Mutating a nanobody against a bacterial DUF6398 domain-containing protein

The target was a bacterial DUF6398 domain-containing protein, possibly just one domain of it: MAKPADEKVPQQMQAKFEKITKLTDAFCSQYLNAEYAQMSRQLAAALCRKRPSPLVSGQAKSWACGIVHALGMVNKFRVR

The starting binder was a nanobody (VHH), numbered sequentially here, like the target: EVQLVESGGGLVQAGGSLRLSCVASGITISDNYLAWYRQPPGNERDWVATITRHRTTYADSVKGRFTVSRDNAKNTLYLQMNSLEPEDTATYYCWDVDNGIWGQGTLVTVSS

The predicted pose of the binder on its target:
Amino acid sequence: MAKPADEKVPQQMQAKFEKITKLTDAFCSQYLNAEYAQMSRQLAAALCRKRPSPLVSGQAKSWACGIVHALGMVNKFRVR
Amino acid sequence: EVQLVESGGGLVQAGGSLRLSCVASGITISDNYLAWYRQPPGNERDWVATITRHRTTYADSVKGRFTVSRDNAKNTLYLQMNSLEPEDTATYYCWDVDNGIWGQGTLVTVSS
Repeated sequence: MAKPADEKVPQQMQAKFEKITKLTDAFCSQYLNAEYAQMSRQLAAALCRKRPSPLVSGQAKSWACGIVHALGMVNKFRVR
Repeated sequence: EVQLVESGGGLVQAGGSLRLSCVASGITISDNYLAWYRQPPGNERDWVATITRHRTTYADSVKGRFTVSRDNAKNTLYLQMNSLEPEDTATYYCWDVDNGIWGQGTLVTVSS
């Protein structure tokens, strides 16, 4: 299956994207839902596409936590 | 602390070969995703190759000429570069994808 356009990343960032999204997918599957998993992938992909990408620095674990946290803050009202 | 130290760079004639090494500490090289990048003089860093647990992928410009491998006993990543061309001249960097850590680089100069 081809990735959605909003989840596409440059070749050079594919490995970092995979590491981050494996963590966010696992976290969202266990504690949240598929919508959060998809939003986490979309945000990670957008960060990968930045020039320069901030994701070249820092741990994949730290970025995964930050992405999920940021989405939780933005979507706080939706989980009521 | 994660550290990556590249070595093996130097001056080589076009058509020649070099093997670069990246010795890792603070990580187990078999557990992490790792990559080679290069920065030609006066240019941006370009992706060269990535090795994961199950796959190795290469930039089109080096496919068939460069090979990534690792020696888990020595905790070392290798880049075998064959059929070198002047446009391969660059500082080569090892990158730990998981931790976002870069080595200091090793210079490769390919003369015509």

Every structure and every effect on binding described here came from computation rather than experiment.

The first candidate combined Asp31Pro and Tyr33Phe in the binder's CDR1, with the starting design as the template. Asp31 had only grazed the target's Lys19, while Tyr33 had packed against it. The predicted outcome was a large loss of binding. No reliable complex emerged. Proline may have distorted the loop, or the tyrosine hydroxyl may have mattered, but the pair could not be separated.

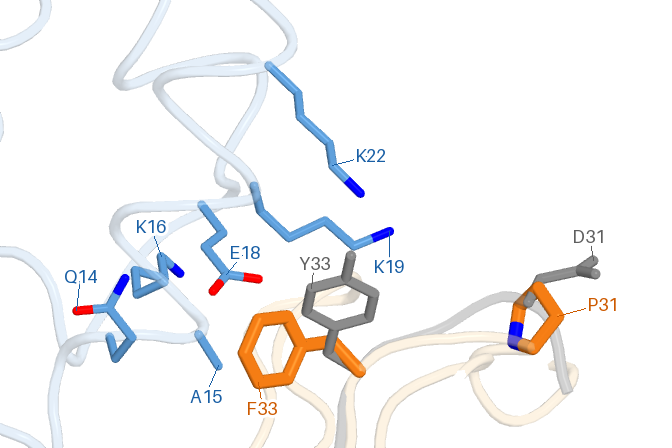
Asp31Pro and Tyr33Phe overlaid on the template's pose near target Ala15, Glu18 and Lys19, with old side chains gray, new ones orange and target residues blue. The close-ups each come from a single predicted structure, whose polar contacts are dashed; only those that persist from model to model count as bonds in the text.

The next candidate carried Ile29Leu in CDR1 and Val97Ile in CDR3. Ile29 had made no lasting target contact, whereas Val97 had packed against the target's helical Ala15 and Lys16 and hydrogen-bonded to Lys16 through its backbone. The computed verdict was strongly unfavorable. The binder's placement became uncertain. An extra carbon at 97 might have crowded the helix, although Leu29 could also have disturbed CDR1.

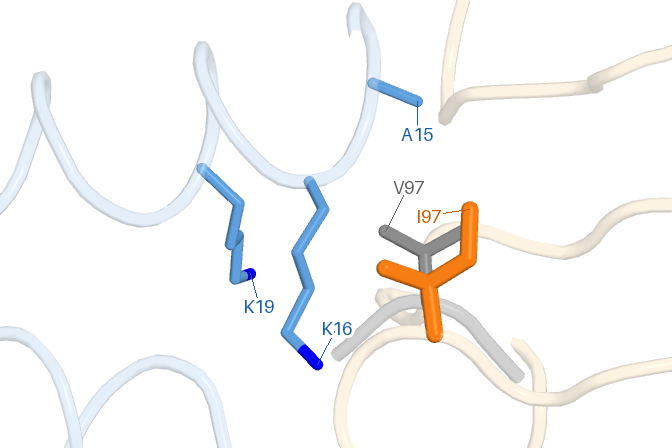
Val97Ile beside target Ala15, Lys16 and Lys19.

Asn99Asp changed a CDR3 residue that had hydrogen-bonded to Gln59 in a target loop. Modeling suggested that the binder gained affinity. Aspartate kept that hydrogen bond, and its negative charge plausibly suited a surface rich in lysines. This candidate became the template.

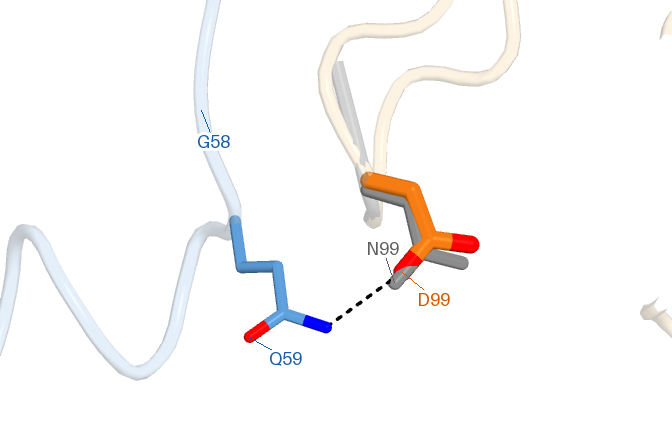
Asn99Asp beside target Gly58 and Gln59.

Val97Leu was then tried alone, at the binder position resting against the target's Ala15 and Lys16. Following this mutation, the complex showed severely impaired predicted binding. It had no dependable geometry. Leucine is as hydrophobic as valine but longer and branched farther out, so size and shape seemed to matter here.

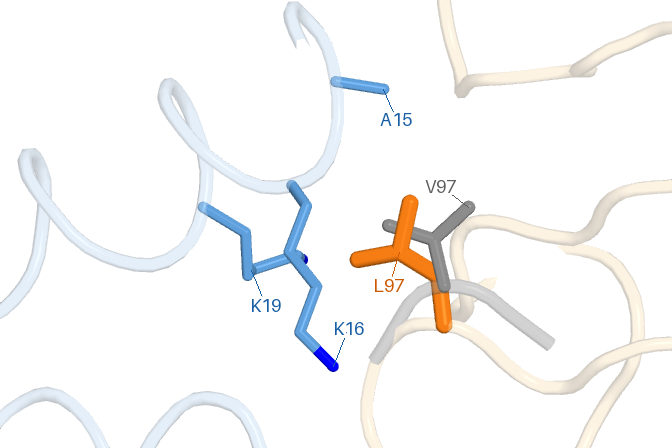
Val97Leu beside target Ala15, Lys16 and Lys19.

Asp98Asn and Gly100Pro came together in CDR3. Asp98 had packed against the target's Lys19, formed a salt bridge with it, and made a backbone-to-backbone hydrogen bond with Ala60. Gly100 had lain lightly against the target's Lys16, Val56, Ser57 and Gly58. Put simply, the binder was expected to stick far less tightly. It could not be placed with confidence. Losing the charge and stiffening the loop were both plausible causes.

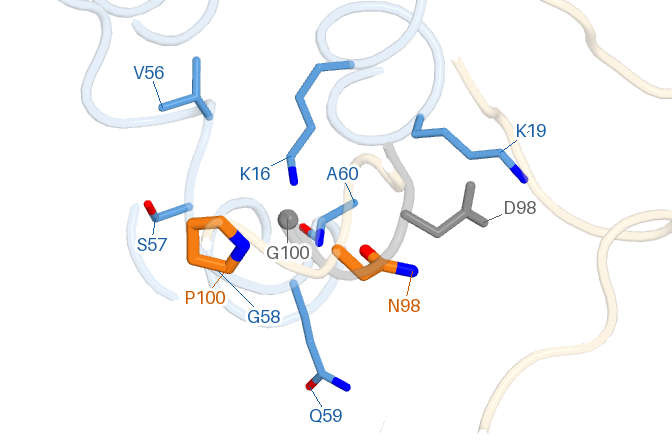
Asp98Asn and Gly100Pro overlaid on the template's pose near target Lys16, Lys19 and Val56 to Ala60.

Another candidate paired Tyr58Asn in CDR2 with Asp99Leu. Tyr58 had just brushed the target's Gln11, and Asp99 had hydrogen-bonded to Gln59. In the computed comparison, it fell far short of the template. No convincing complex formed. Leucine has neither charge nor side-chain hydrogen bonding, making it the likelier cause, though it was not tested alone.

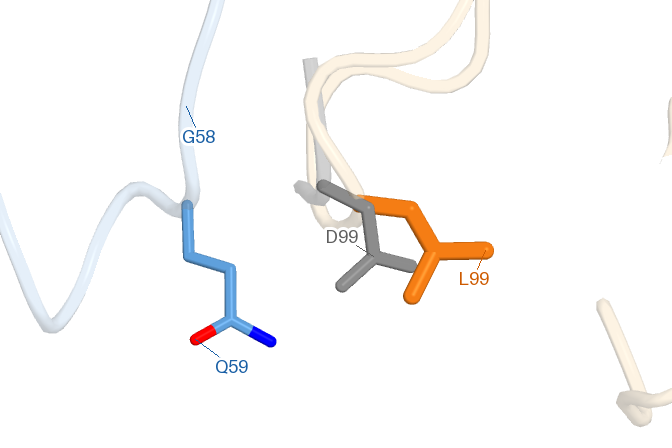
Asp99Leu overlaid on the template's pose near target Gly58 and Gln59.

Asp31Asn and Gly100Tyr altered two binder residues with only glancing contacts, the former with target Lys19 and the latter with Lys16 and Val56 to Gly58. The result was a steep drop in predicted binding. The model found no trustworthy arrangement. A glycine near the target can mark a spot with little room, and a tyrosine ring may not have fitted.

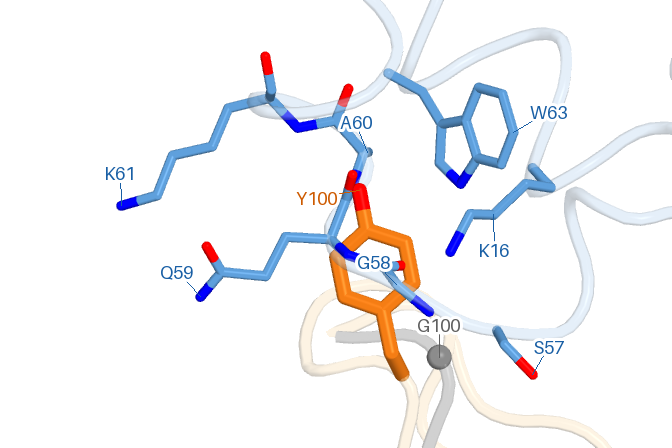
Asp31Asn and Gly100Tyr's position 100, showing Gly100Tyr overlaid on the template's pose near target Lys16 and Ser57 to Lys61.

Asp98Asn and Asp99Asn replaced the binder's salt-bridge partner for target Lys19 and its hydrogen-bond partner for Gln59. For this pair, the modeled verdict was heavily unfavorable. The binding mode was left unresolved. Because Asn99 simply restored the starting residue, which had supported a complex, the result pointed to Asp98Asn. Asparagine keeps nearly the same shape, so the negative charge was probably what counted.

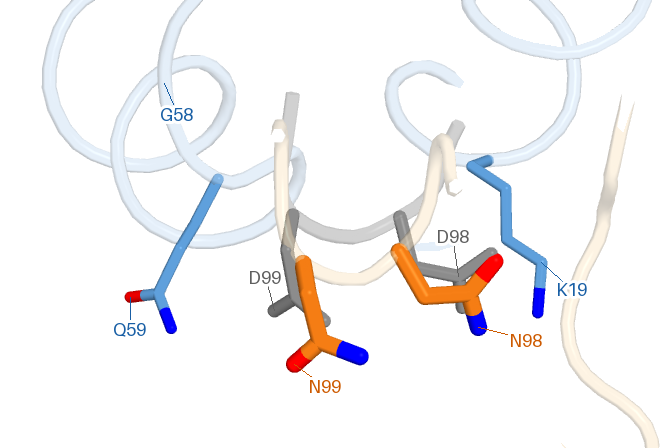
Asp98Asn and Asp99Asn overlaid on the template's pose near target Lys19, Gly58 and Gln59.

Asp98His changed only the binder residue that had engaged target Lys19 and the Ala60 backbone. Modeling suggested that the binder lost much of its affinity. There was no credible bound structure. Histidine is bulkier and cannot supply a negative partner for lysine, which fitted a need for an acid here.

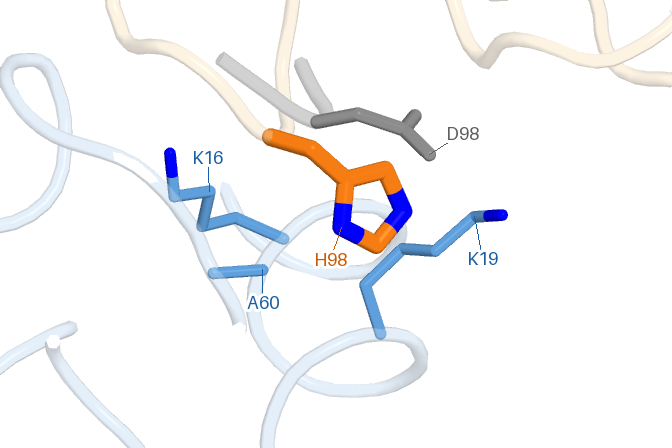
Asp98His overlaid on the template's pose near target Lys16, Lys19 and Ala60.

Asp31Asn and Tyr33Phe were combined next. In this template, Asp31 had skimmed the target's Lys19, and Tyr33 had packed against Ala15 and Lys19. With these mutations, the complex showed impaired predicted binding. Both new residues kept the old contacts, but the salt bridge from the binder's Arg55 to target Glu18 disappeared. Removing a charge and a hydroxyl may have shifted this edge of the interface, with the share of each unknown.

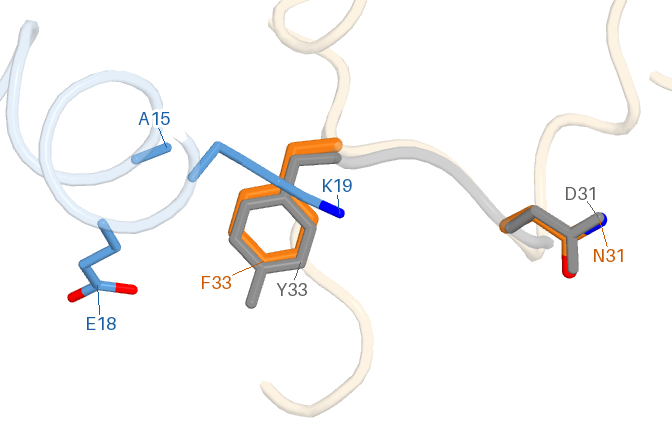
Asp31Asn and Tyr33Phe beside target Ala15, Glu18 and Lys19.

Asp99Ser and Gly100Pro changed the binder's hydrogen-bond partner for target Gln59 and the neighboring glycine that lay near Lys16 and Val56 to Gly58. The pair was predicted to loosen the binder's hold greatly. No well-defined complex remained. Proline restricts the backbone angles that glycine permits, so it may have bent CDR3 out of shape, while serine also removed a charge.

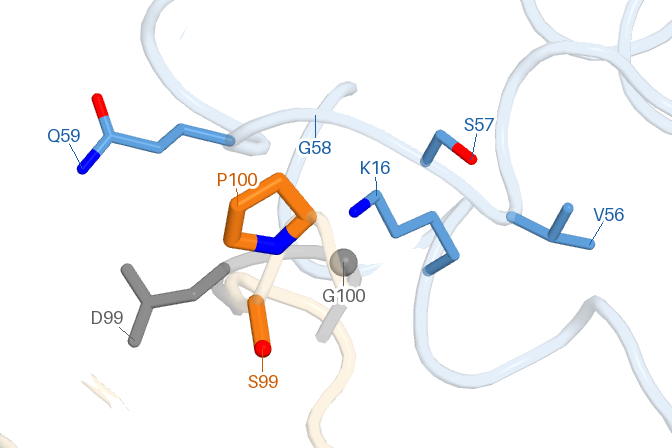
Asp99Ser and Gly100Pro overlaid on the template's pose near target Lys16 and Val56 to Gln59.

Asn32His in CDR1 and His54Tyr in CDR2 replaced residues that had no consistent contact with the target. When assessed, this candidate outperformed the template in predicted binding. Neither new side chain made a consistent contact either, so the contacts did not explain the gain. Both mutations were carried into the new template.

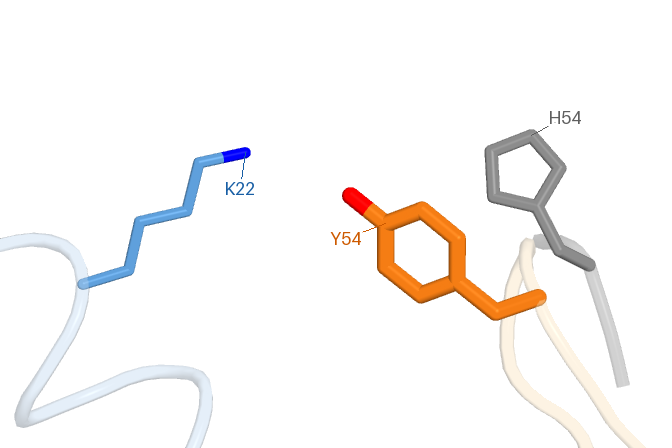
His54Tyr with target Lys22.

Tyr33Gln was then paired with Tyr54Leu. The binder's Tyr33 had packed against target Ala15 and Lys19, while Tyr54 had made no regular contact. The computed outcome was a major loss of binding. The binder's position could not be established. Glutamine lacks a broad ring to lay against alanine and the lysine's hydrocarbon stem, a possible cause, although Leu54 also removed an aromatic residue.

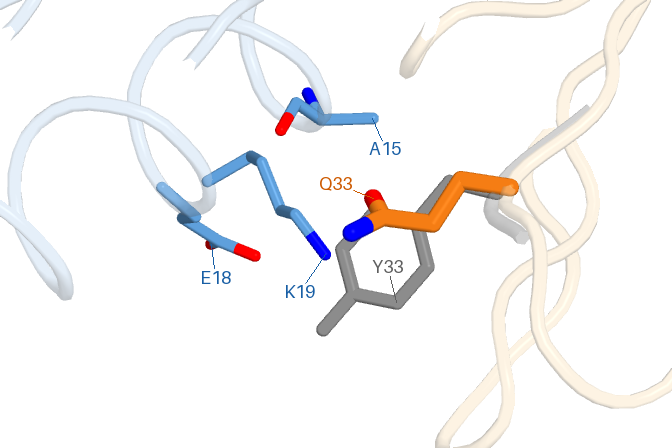
Tyr33Gln beside target Ala15, Glu18 and Lys19.

Thr28Asp in CDR1 came with Arg53Asp in CDR2. Thr28 had not steadily touched the target, and Arg53 had held its positive charge close to the target's Lys19 and Lys22. Looking at these mutations, the predicted verdict was favorable. Neither aspartate made a stable contact, but the like-charge pairing was gone, and the binder's Asp31 gained a backbone hydrogen bond to Lys19. Relief of repulsion was a likely reason, though the added negative charge at 28 could have contributed. This candidate became the template.

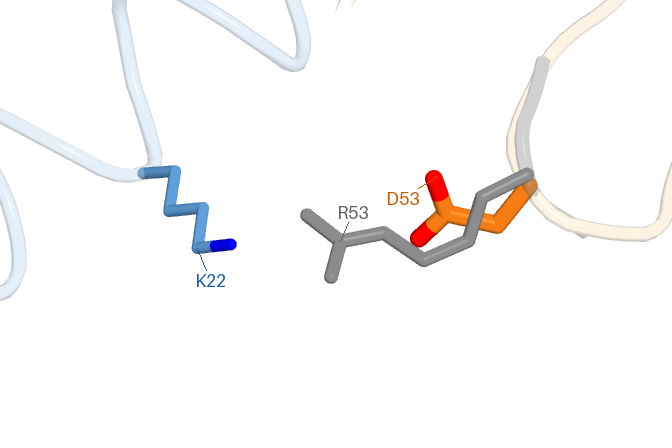
Arg53Asp with target Lys22.

Asp99Met and Gly100Val put hydrophobic side chains into CDR3, where Asp99 had bonded to target Gln59 and Gly100 had lightly touched Lys16 and Val56 to Gly58. Modeling indicated a sharp fall in affinity. The complex could not be modeled reliably. Valine may have been too bulky or restrictive, as suspected for tyrosine and proline at 100, and methionine was a poor substitute for a polar group.

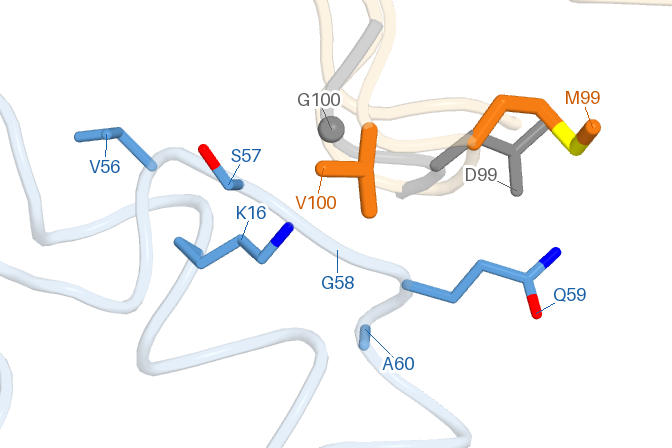
Asp99Met and Gly100Val overlaid on the template's pose near target Lys16 and Val56 to Ala60.

Tyr58Gly in CDR2 was combined with Trp95Tyr in CDR3. Tyr58 had only marginally contacted target Gln11. Trp95 had packed against target Lys16 and Val56 and hydrogen-bonded to the Val56 backbone. Following these mutations, the complex showed improved predicted binding. The binder's Gly58 stayed marginal, while Tyr95 kept both interactions with Val56 and now hydrogen-bonded to Lys16. The binder's framework Trp102 gained packing against Val56, although Asp99 lost its bond to Gln59. The smaller ring may have let this region settle closer, but Gly58's share was unknown. Both mutations joined the template.

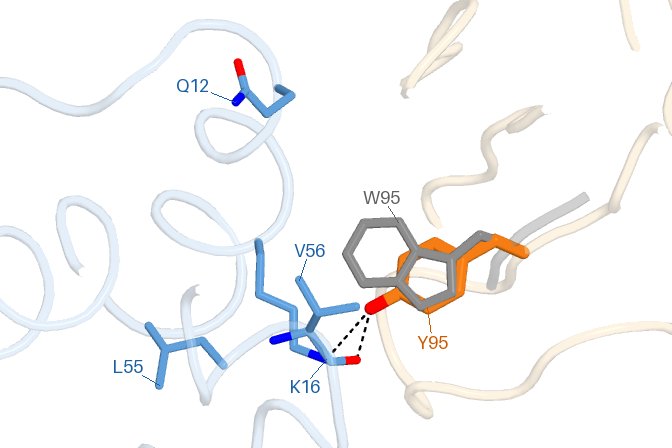
Trp95Tyr among target Gln12, Lys16, Leu55 and Val56.

Tyr33Gln was next combined with Arg55Asn in CDR2. Tyr33 had rested on the target's Ala15 and Lys19, and Arg55 had formed a salt bridge with Glu18. Put simply, the binder was expected to hold on much more weakly. Gln33 still packed against the same residues, but Asn55 had no lasting contact. The short, neutral asparagine could not replace the salt bridge, which probably contributed, and glutamine may have packed less well than a ring.

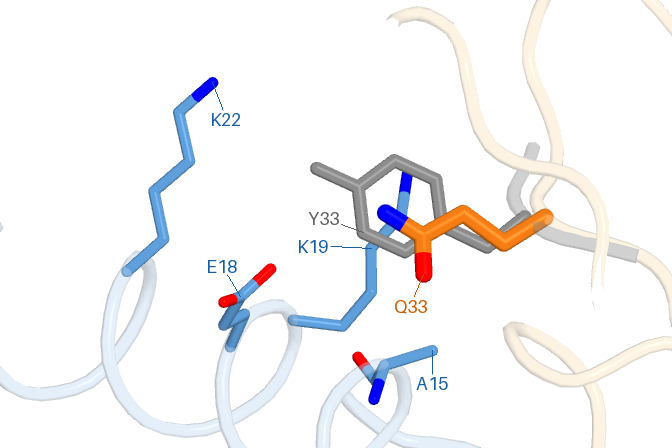
Tyr33Gln beside target Ala15, Glu18, Lys19 and Lys22.

Tyr95Trp and Val97Leu were made together. Tyr95 had hydrogen-bonded to target Lys16 and Val56 and packed against Val56, while Val97 had sat against Ala15 and Lys16 with a backbone bond to the latter. This candidate's predicted binding lay far below the template's. Trp95 regained its earlier contacts at the cost of the Lys16 hydrogen bond, and the binder's Trp102 no longer packed against Val56. Leu97 kept valine's contacts and also reached Lys19. That extra reach may have meant crowding, consistent with leucine's earlier result alone.

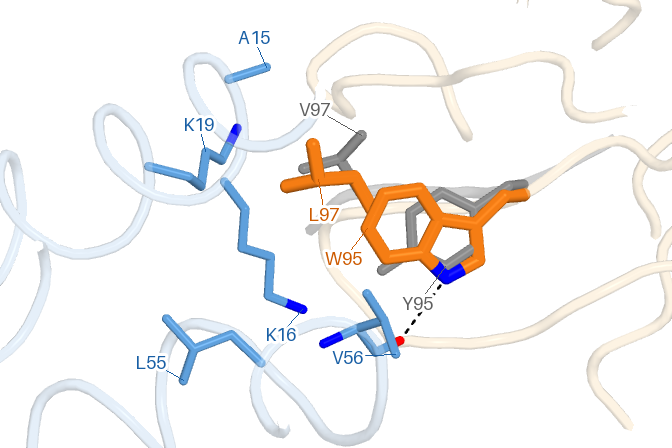
Tyr95Trp and Val97Leu beside target Ala15, Lys16, Lys19, Leu55 and Val56.

Tyr33Phe and Asp98Ser changed two binder residues that had packed against target Lys19. Tyr33 had also touched Ala15, and Asp98 had supplied the Lys19 salt bridge and the backbone bond to Ala60. The outcome was a large predicted loss of binding. No reliable complex was obtained. Serine, like asparagine and histidine, lacked the charge to pair with Lys19, though Phe33 may have added to the loss.

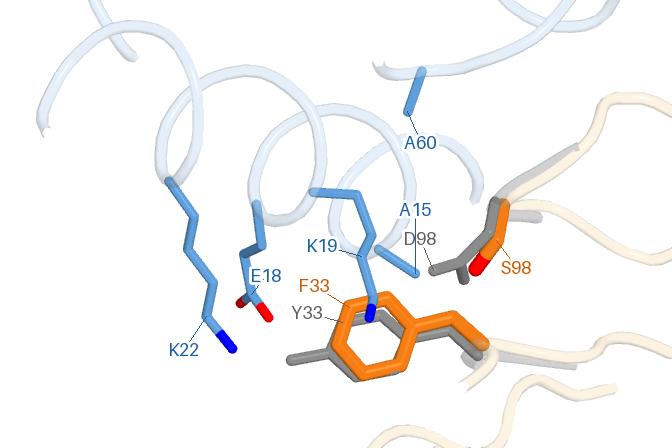
Tyr33Phe and Asp98Ser overlaid on the template's pose near target Ala15, Glu18, Lys19, Lys22 and Ala60.

The best design overall was therefore the template carrying Thr28Asp, Asn32His, Arg53Asp, His54Tyr, Tyr58Gly, Trp95Tyr and Asn99Asp. Its predicted binding was far better than the starting design's, and its interface was modeled with confidence.

Its sequence was: EVQLVESGGGLVQAGGSLRLSCVASGIDISDHYLAWYRQPPGNERDWVATITDYRTTGADSVKGRFTVSRDNAKNTLYLQMNSLEPEDTATYYCYDVDDGIWGQGTLVTVSS

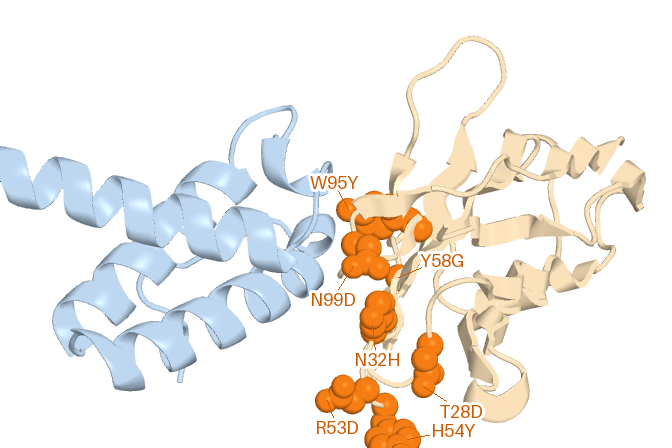
The whole final complex, with the target pale blue, the binder pale orange and side chains that differ from the start as orange spheres.

The predictions favored a binder that met the target's helical Ala15, Lys16 and Lys19 with well-fitted side chains and complementary charge. The clearest preferences, both in CDR3, were for an acidic Asp98 to pair with Lys19 and a compact Val97 against Ala15 and Lys16. Tyr95 linked target Lys16 and Val56, supported by the binder's Trp102. On the other side, Tyr33 covered Ala15 and Lys19, the Asp31 backbone bonded to Lys19, and a long, positive Arg55 reached Glu18. The binder's framework Trp47 packed against target Gln11 and Gln12. Aspartate was preferred at binder position 99, even though its bond to Gln59 did not persist.

The predictions disfavored removing the charge at binder position 98 or enlarging Val97. On evidence from paired mutations only, they also argued against replacing Gly100, Tyr33 or Arg55, putting a hydrophobic residue at 99, or keeping a positive charge at 53 near the target's Lys19 and Lys22.